Q: A phenylalanine sits on a strand in the middle of this site on the flagellar protein FliL from Glaciecola sp., with charged side chains nearby. How does a 67-residue minibinder meet that surface?

Target sequence: MELSMRLLFISLCTCLCLFHANPSLAEDEPAPVGYLSLDPEIVTNYVTGNSSRIGFLRIAIELMVSDLAMIPEAEHHLPLMRAVIIDVIGKKDEAQIKSLTGREALRLDILKELRMALKSELGEDVIKDLFFTKYLYNT

Starting binder: LEALLRIIKFYANDGSREFLAEFLRRVLRFPPDKSEERKEELIRRVEEVLEDPEDIEEVKRIIEEEF

This is the structural model for those sequences.
Amino acid sequence: MELSMRLLFISLCTCLCLFHANPSLAEDEPAPVGYLSLDPEIVTNYVTGNSSRIGFLRIAIELMVSDLAMIPEAEHHLPLMRAVIIDVIGKKDEAQIKSLTGREALRLDILKELRMALKSELGEDVIKDLFFTKYLYNT
Amino acid sequence: LEALLRIIKFYANDGSREFLAEFLRRVLRFPPDKSEERKEELIRRVEEVLEDPEDIEEVKRIIEEEF
Repeated sequence: MELSMRLLFISLCTCLCLFHANPSLAEDEPAPVGYLSLDPEIVTNYVTGNSSRIGFLRIAIELMVSDLAMIPEAEHHLPLMRAVIIDVIGKKDEAQIKSLTGREALRLDILKELRMALKSELGEDVIKDLFFTKYLYNT
Repeated sequence: LEALLRIIKFYANDGSREFLAEFLRRVLRFPPDKSEERKEELIRRVEEVLEDPEDIEEVKRIIEEEF
């Protein structure tokens, strides 16, 4: 009985400590974001599951840039960003490209790699988010 | 502006309303100006871009929630 009471008390104290971890840093109102379209569309190959056929993936991407004033700097690096995107896509197989979960994973991988590349080039985080506006594949 | 509408159209047509809601909440947190004029303009543009009434209603609900 007393061991059970002590265990319950310790558990209750642990929960209270978790409540002291507030849900987040206070969110300041951010600078106005801007959107950068990666034009023209990116077209690249993927190998089908049959391995004897070449598939094509056509994507259009919009980047949410954390500061509208940074759009010209990000735009200056379009060739770098396109190369990074093609490289990430080249590591995916057909099943990943054609599935909804694989597409989301691809989006997140591209976002991660682009953020790293531009942070290395510009010294700061420029890209806040990435969204597909076209995602077409043929057989 | 136009980019936002293209993104909304893509996720609505994809049938992934779960992603649509997540996307809209993320984007709407960042525009600093949440005036009634901006909200009405966005809703009007969404109605022009989307054709499915269920998608339109879902997007309007999220916009009202975030504004």

A: Every structure and binding effect here is inferred by computation, not observed. That phenylalanine is the target's F131, and the binder covers it with I7 from helix 1 and F23 and V27 from helix 2. The binder's F10 lies against the target's R103 and the strand from F132 to Y135. Binder residues R6, D14 and R26 form salt bridges with target residues E62, R103 and D129, respectively. Each design mutates the reference, the best binder so far, and is compared with it.

Q: Is A3P/L4I a neutral change as far as binding goes?

A: No, it's predicted to be beneficial, and it becomes the reference. In helix 1, P3 keeps alanine's contacts with the target's Y35 and E62, while I4 reaches Y35, which leucine does not steadily touch. Proline is often comfortable in a helix's first turn, and the extra packing may outweigh the loss of the binder's D14 salt bridge. Neither mutation can be credited alone.

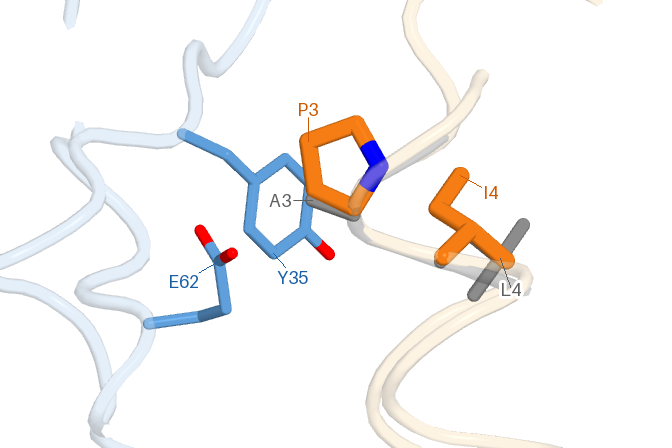
A3P/L4I near the target's Y35 and E62, with old side chains gray, new ones orange and target residues blue. In every panel, a dashed line is a polar contact in that particular model; the description keeps to bonds found in a majority of the models.

Q: Any binding benefit from I7V/F10S?

A: None. It's a major predicted liability, with no reliable bound arrangement. In the reference, I7 touches the target's Y35, E62 and F131, and F10 spans R103 and F132 through Y135. Shrinking both probably strips too much nonpolar surface from helix 1.

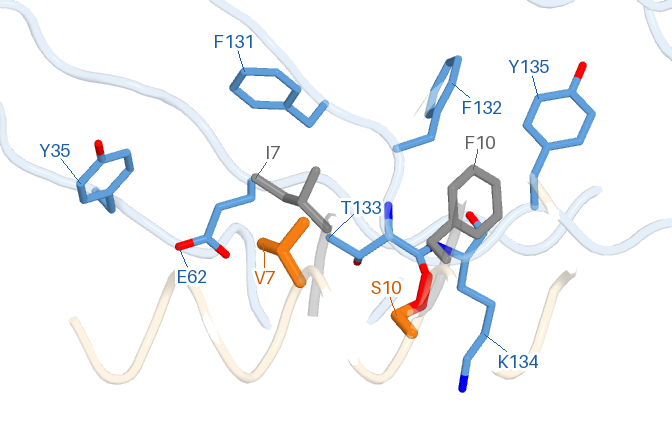
I7V/F10S with target residues Y35, E62 and F131 through Y135.

Q: Is F10H/R26W/F30W tolerated without loss of affinity?

A: No, predicted affinity falls sharply, and the binder's placement becomes uncertain. Histidine is smaller and more polar than F10. In helix 2, tryptophan cannot reproduce R26's salt bridge to the target's D129, although it removes a positive charge near the target's R107. The other tryptophan adds bulk where F30 meets the target's V33, M64 and K128. Any of these could be responsible.

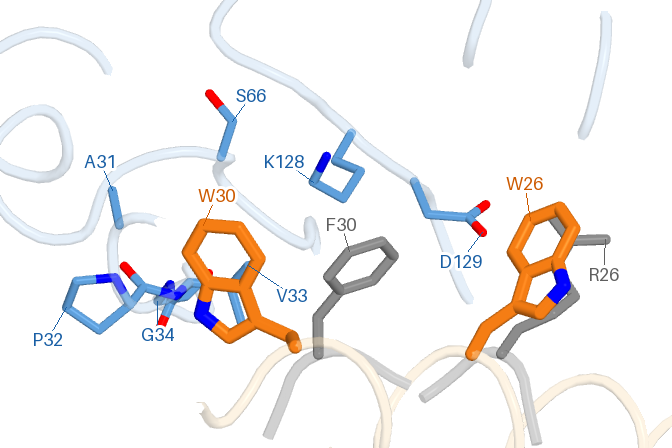
R26W/F30W overlaid on the reference pose, near target residues including V33, K128 and D129.

Q: Is R6N/I7Q/F23Y bad news for binding?

A: Yes, very bad news in the prediction, which settles on no convincing complex. R6 pairs with the target's E62, hydrogen-bonds to S37 and rests on T133, and asparagine lacks both its charge and its reach. Glutamine puts a polar group into I7's largely nonpolar contact, while tyrosine adds a hydroxyl where F23 meets the target's R107 and F131.

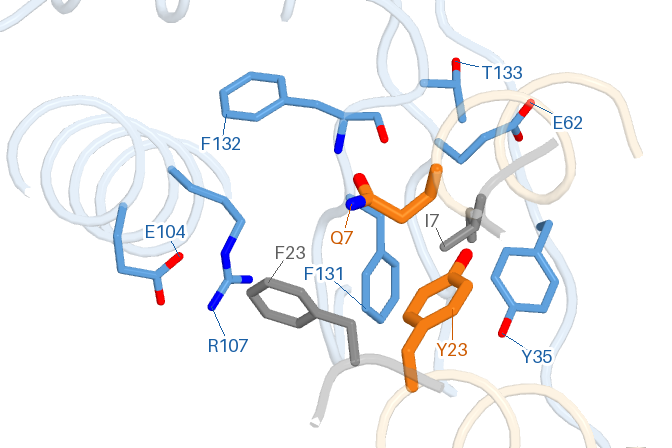
I7Q/F23Y overlaid on the reference pose, near the target's Y35, E62, R107 and F131.

Q: Does F23S/V27F leave binding unchanged?

A: No, it's computed to be detrimental. S23 still touches the target's F131 but no longer R107, and F27 reaches Y35 as well as F131. Meanwhile, the binder's I4 and I7 lose Y35, its P3 loses E62, and its E22 comes near the target's like-charged E104. The larger ring at 27 may be displacing helix 1, so gaining one contact could cost others.

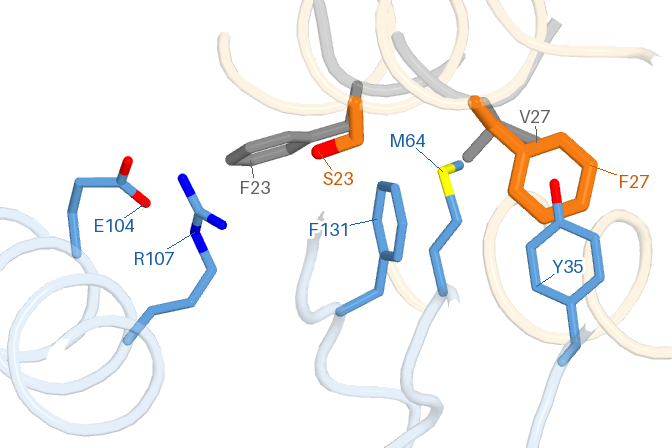
F23S/V27F with the target's Y35, M64, E104, R107 and F131.

Q: Does E22S/F23A/F30N bring any benefit?

A: Yes, a predicted benefit, and this is the new reference. N30 keeps phenylalanine's contacts with the target's V33, M64 and K128 and adds a hydrogen bond to K128. A23 retains F131 while leaving R107, and position 22 has no steady contact before or after.

Elsewhere, the binder's Y11 gains a hydrogen bond to the target's F132 backbone, D14 recovers its salt bridge to R103, and F19 reaches E104. Smaller side chains on helix 2 may let the whole binder settle better, though the mutations' separate contributions are unknown.

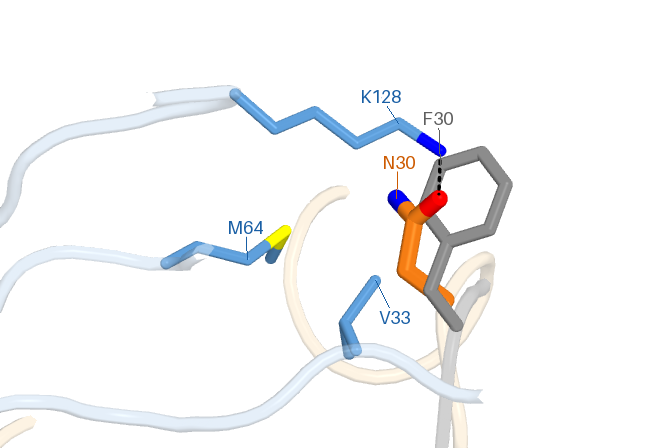
F30N beside the target's V33, M64 and K128.

Q: Is N30E/P32A tolerated with no drop in affinity?

A: Yes, predicted affinity is about the same, and the reference stays. E30 keeps the same packing and exchanges the hydrogen bond to the target's K128 for a salt bridge. In the binder's loop, A32 gives up proline's faint contact with the target's own P32 and V33. Either polar partner appears to suit that lysine.

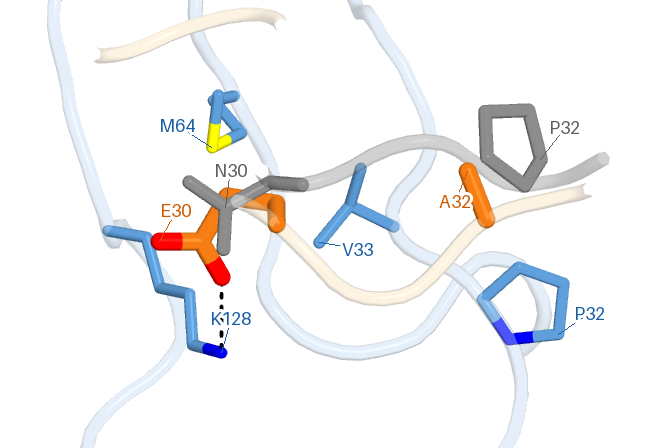
N30E/P32A with the target's P32, V33, M64 and K128.

Q: Does R6W/Y11V spell bad news for the binder?

A: Yes, predicted binding is far worse, and no dependable pose emerges. Tryptophan cannot replace R6's charge pairing with the target's E62. Valine has neither Y11's ring, which lies against the target's F131, nor its hydroxyl for bonding to the F132 backbone. Helix 1 plausibly loses polar interactions that hold it in register.

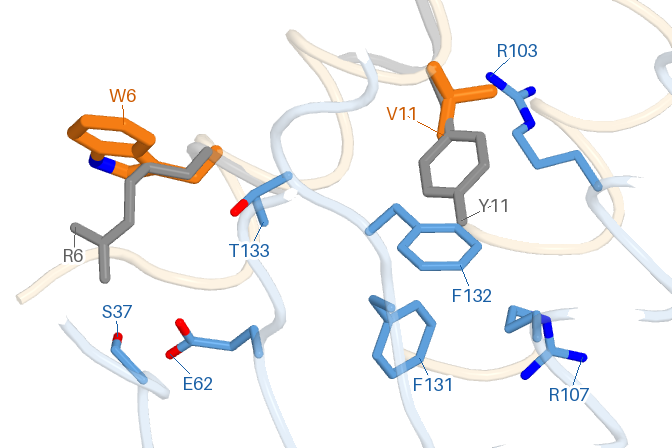
R6W/Y11V near the target's S37, E62, F131 and F132.

Q: Is P3Y/F19R neutral for binding?

A: No, the prediction is detrimental. Y3 touches the target's Y35 and E62 as proline does, but the binder's I4 loses Y35 and its I7 loses both, which suggests crowding. In helix 2, R19 keeps the target's L100, loses E104 and brings a positive charge near R103. Repulsion there may add to the cost.

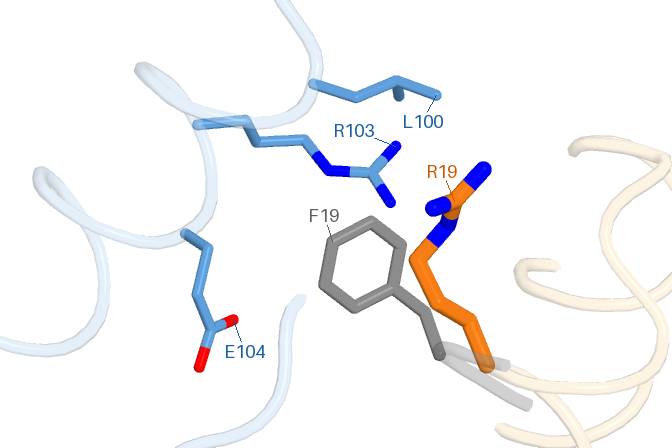
F19R beside the target's L100, R103 and E104.

Q: Is there anything to gain from P3E/R6N/Y11M?

A: Nothing. It's modelled as a severe liability, with no trustworthy placement on the target. Glutamate would put a negative charge where P3 touches the target's E62, just as R6N removes that residue's positive partner. Methionine also lacks the hydroxyl that Y11 offers the target's F132 backbone.

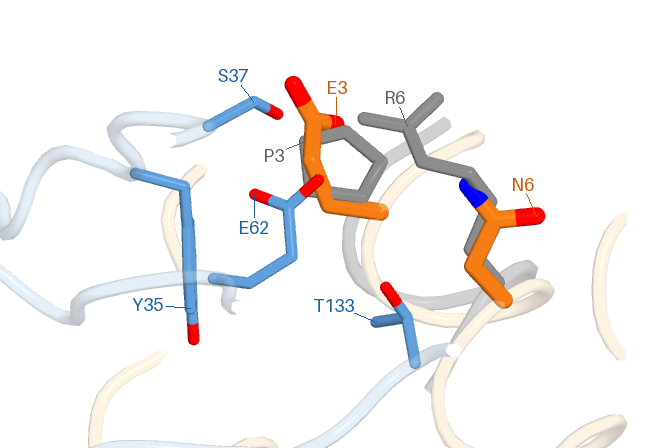
P3E/R6N with the target's Y35, S37, E62 and T133.

Q: Does affinity hold up under F10Y/D14N/N30S?

A: No, much of the predicted affinity is lost. Y10 keeps the target's F132 through Y135 and hydrogen-bonds to R103 instead of packing against it. N14 trades the salt bridge with R103 for a hydrogen bond involving backbone. S30 retains the target's V33 and M64 but loses K128, and the binder's Y11 loses its bond to F132. These conservative-looking swaps seem to give up more than their new hydrogen bonds repay.

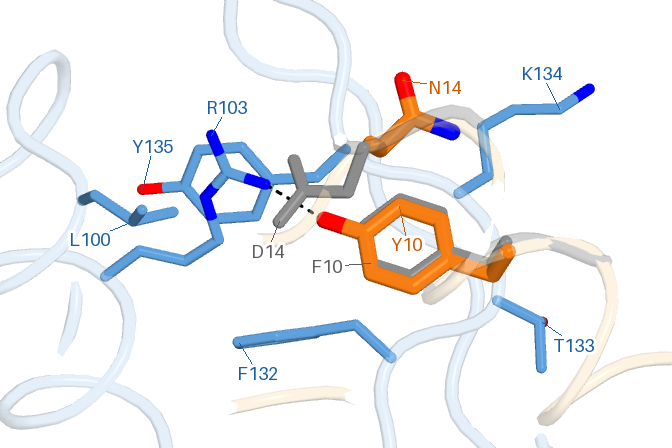
F10Y/D14N with the target's L100, R103 and F132 through Y135.

Q: Is P31L/D33G bad news?

A: No, it's predicted to be good news, and it becomes the reference. Both positions lie in the binder's loop after helix 2, with no steady target contact before or after, so contacts don't explain the gain. Removing a proline and adding a glycine could let the loop adopt a more suitable shape.

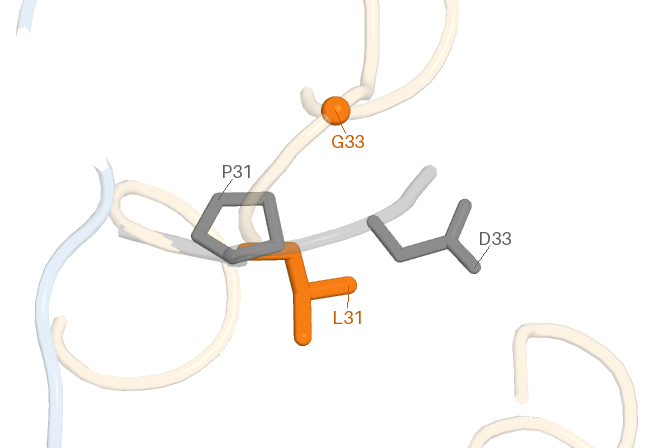
P31L/D33G, with no target residue close enough to be drawn.

Q: Is K9E/A21S a neutral change?

A: Yes, about neutral in the prediction, so the reference is kept. Position 9 in helix 1 reverses its charge and position 21 in helix 2 gains a hydroxyl, but neither steadily touches the target in either form.

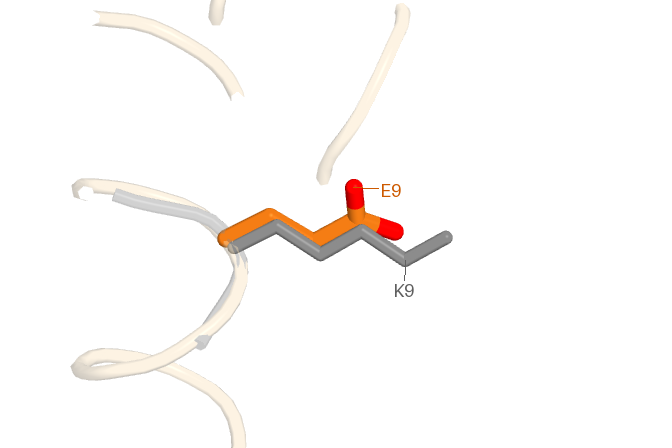
K9E in the K9E/A21S design, with no target residue near enough to show.

Q: Any benefit from K9E/L24V/V49A?

A: Yes, binding is expected to improve, and all three mutations pass into the reference. None of these positions has a steady target contact, old or new, so the interface offers no explanation. The smaller side chains at 24 in helix 2 and 49 in helix 3 might adjust how the binder's helices fit together. K9E also appears in the preceding neutral design, which points tentatively toward those two.

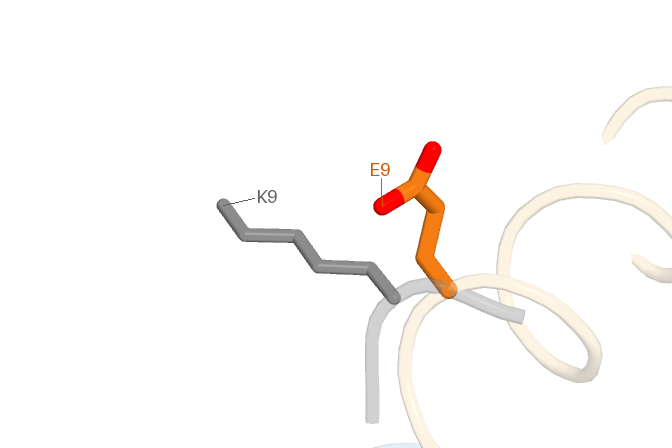
K9E in the K9E/L24V/V49A design, with no target residue within drawing range.

Q: Is S16N/E66R tolerated without losing affinity?

A: No, computed affinity drops steeply. In the loop after helix 1, N16 rests against the target's L100, which serine only grazes. Position 66 in helix 4 stays out of steady contact. A polar amide beside leucine, a strained loop or the charge reversal could matter, but the contacts don't account for so large a loss.

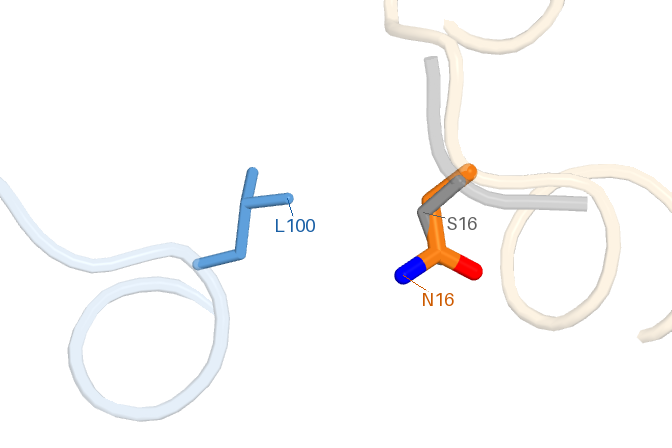
S16N beside the target's L100.

Q: Is F10L/A23Q bad news for binding?

A: Yes, the predicted loss is large, and the bound position is unresolved. Leucine is hydrophobic but lacks the flat face that F10 presents to the target's R103 and F132 through Y135. Glutamine puts a longer, polar side chain where A23 meets the target's F131. Either could spoil the fit.

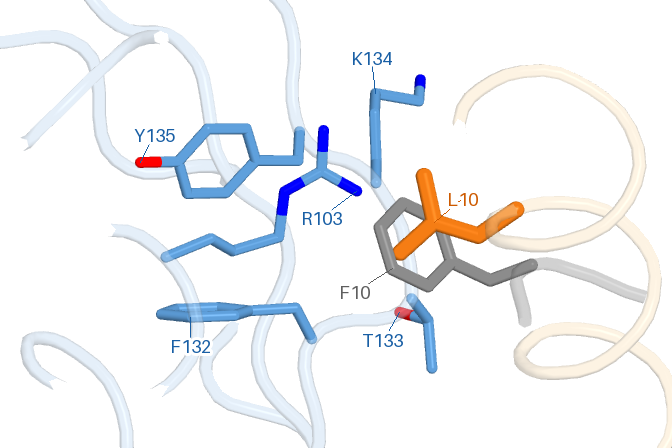
F10L with the target's R103 and F132 through Y135.

Q: Is binding indifferent to I7Y/V27E/E66Y?

A: No, the change is strongly detrimental in the prediction, which yields no credible pose. Tyrosine may be too large for I7's place among the target's Y35, E62 and F131. Glutamate brings a charge to V27's nonpolar contact with F131, where shedding water would be costly. The binder's E66 has no steady contact to lose.

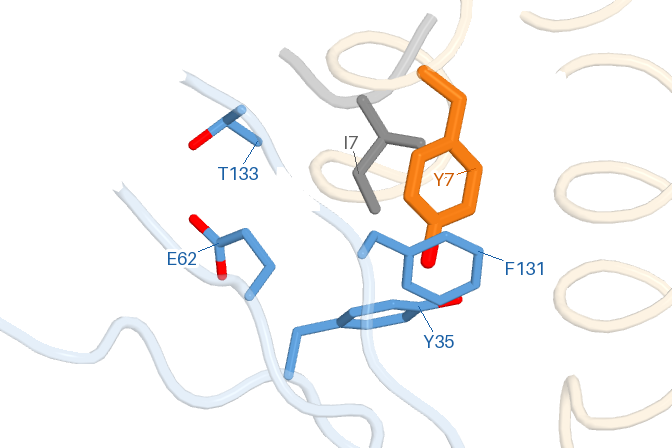
I7Y overlaid on the reference pose, with the target's Y35, E62, F131 and T133.

Q: Does binding benefit from R6E/I7L/F19Y?

A: No, it's a serious predicted liability, again without a reliable complex. E6 would face the target's E62 with a like charge, replacing R6's salt bridge. Leucine keeps I7's size but branches differently against the target's Y35 and F131, and tyrosine adds a hydroxyl where F19 meets L100 and E104. The charge reversal is a natural suspect, but it isn't isolated.

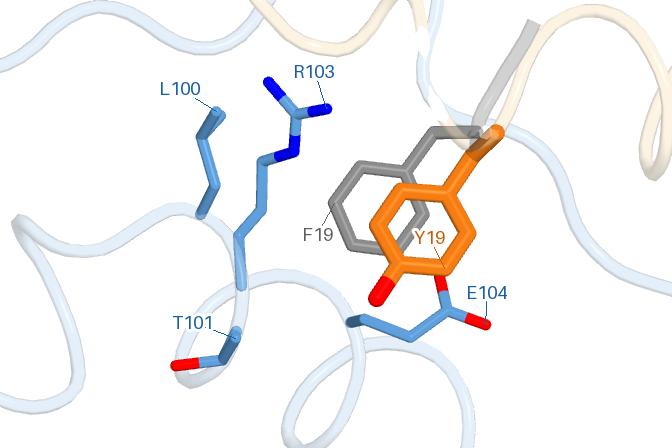
F19Y overlaid on the reference pose, with the target's L100, T101, R103 and E104.

Q: Which design comes out best overall?

A: The one carrying A3P/L4I/K9E/E22S/F23A/L24V/F30N/P31L/D33G/V49A. It is predicted to bind far better than the start, with a confidently modelled interface.

Final binder: LEPILRIIEFYANDGSREFLASAVRRVLRNLPGKSEERKEELIRRVEEALEDPEDIEEVKRIIEEEF

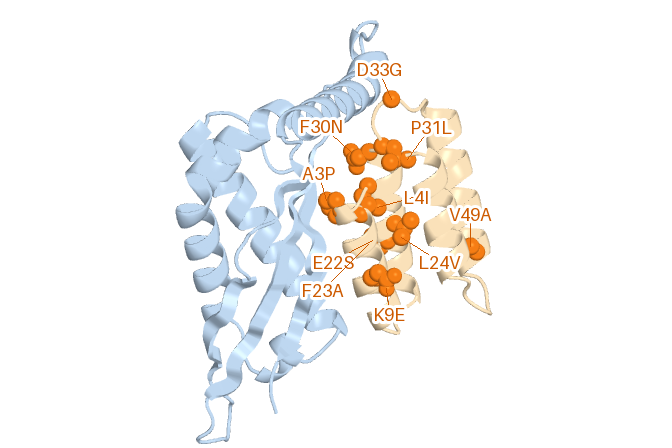
The final complex, with the target pale blue, the binder pale orange and side chains that differ from the start as orange spheres.

Q: What does this target want from a binder?

A: The predictions favor a close nonpolar fit around the target's Y35 and F131, supplied by the binder's P3, I4, I7, Y11, A23 and V27. They favor phenylalanine at binder position 10, against the target's R103 and F132 through Y135, and at 19, against L100 and E104.

Around that core, they favor matched polar partners: binder R6 for target E62 and S37, Y11 for the F132 backbone, D14 for R103, R26 for D129, and asparagine or glutamate at 30 for K128.

They disfavor designs that replace R6, I7, F10 or Y11, even conservatively, add bulk at 3 or 27, put a charge against the target's F131, or bring like charges near its E62 or R103. Because mutations come in groups, these are patterns rather than verdicts on single residues. Positions away from the interface also deserve attention, since changes there can move predicted binding in either direction.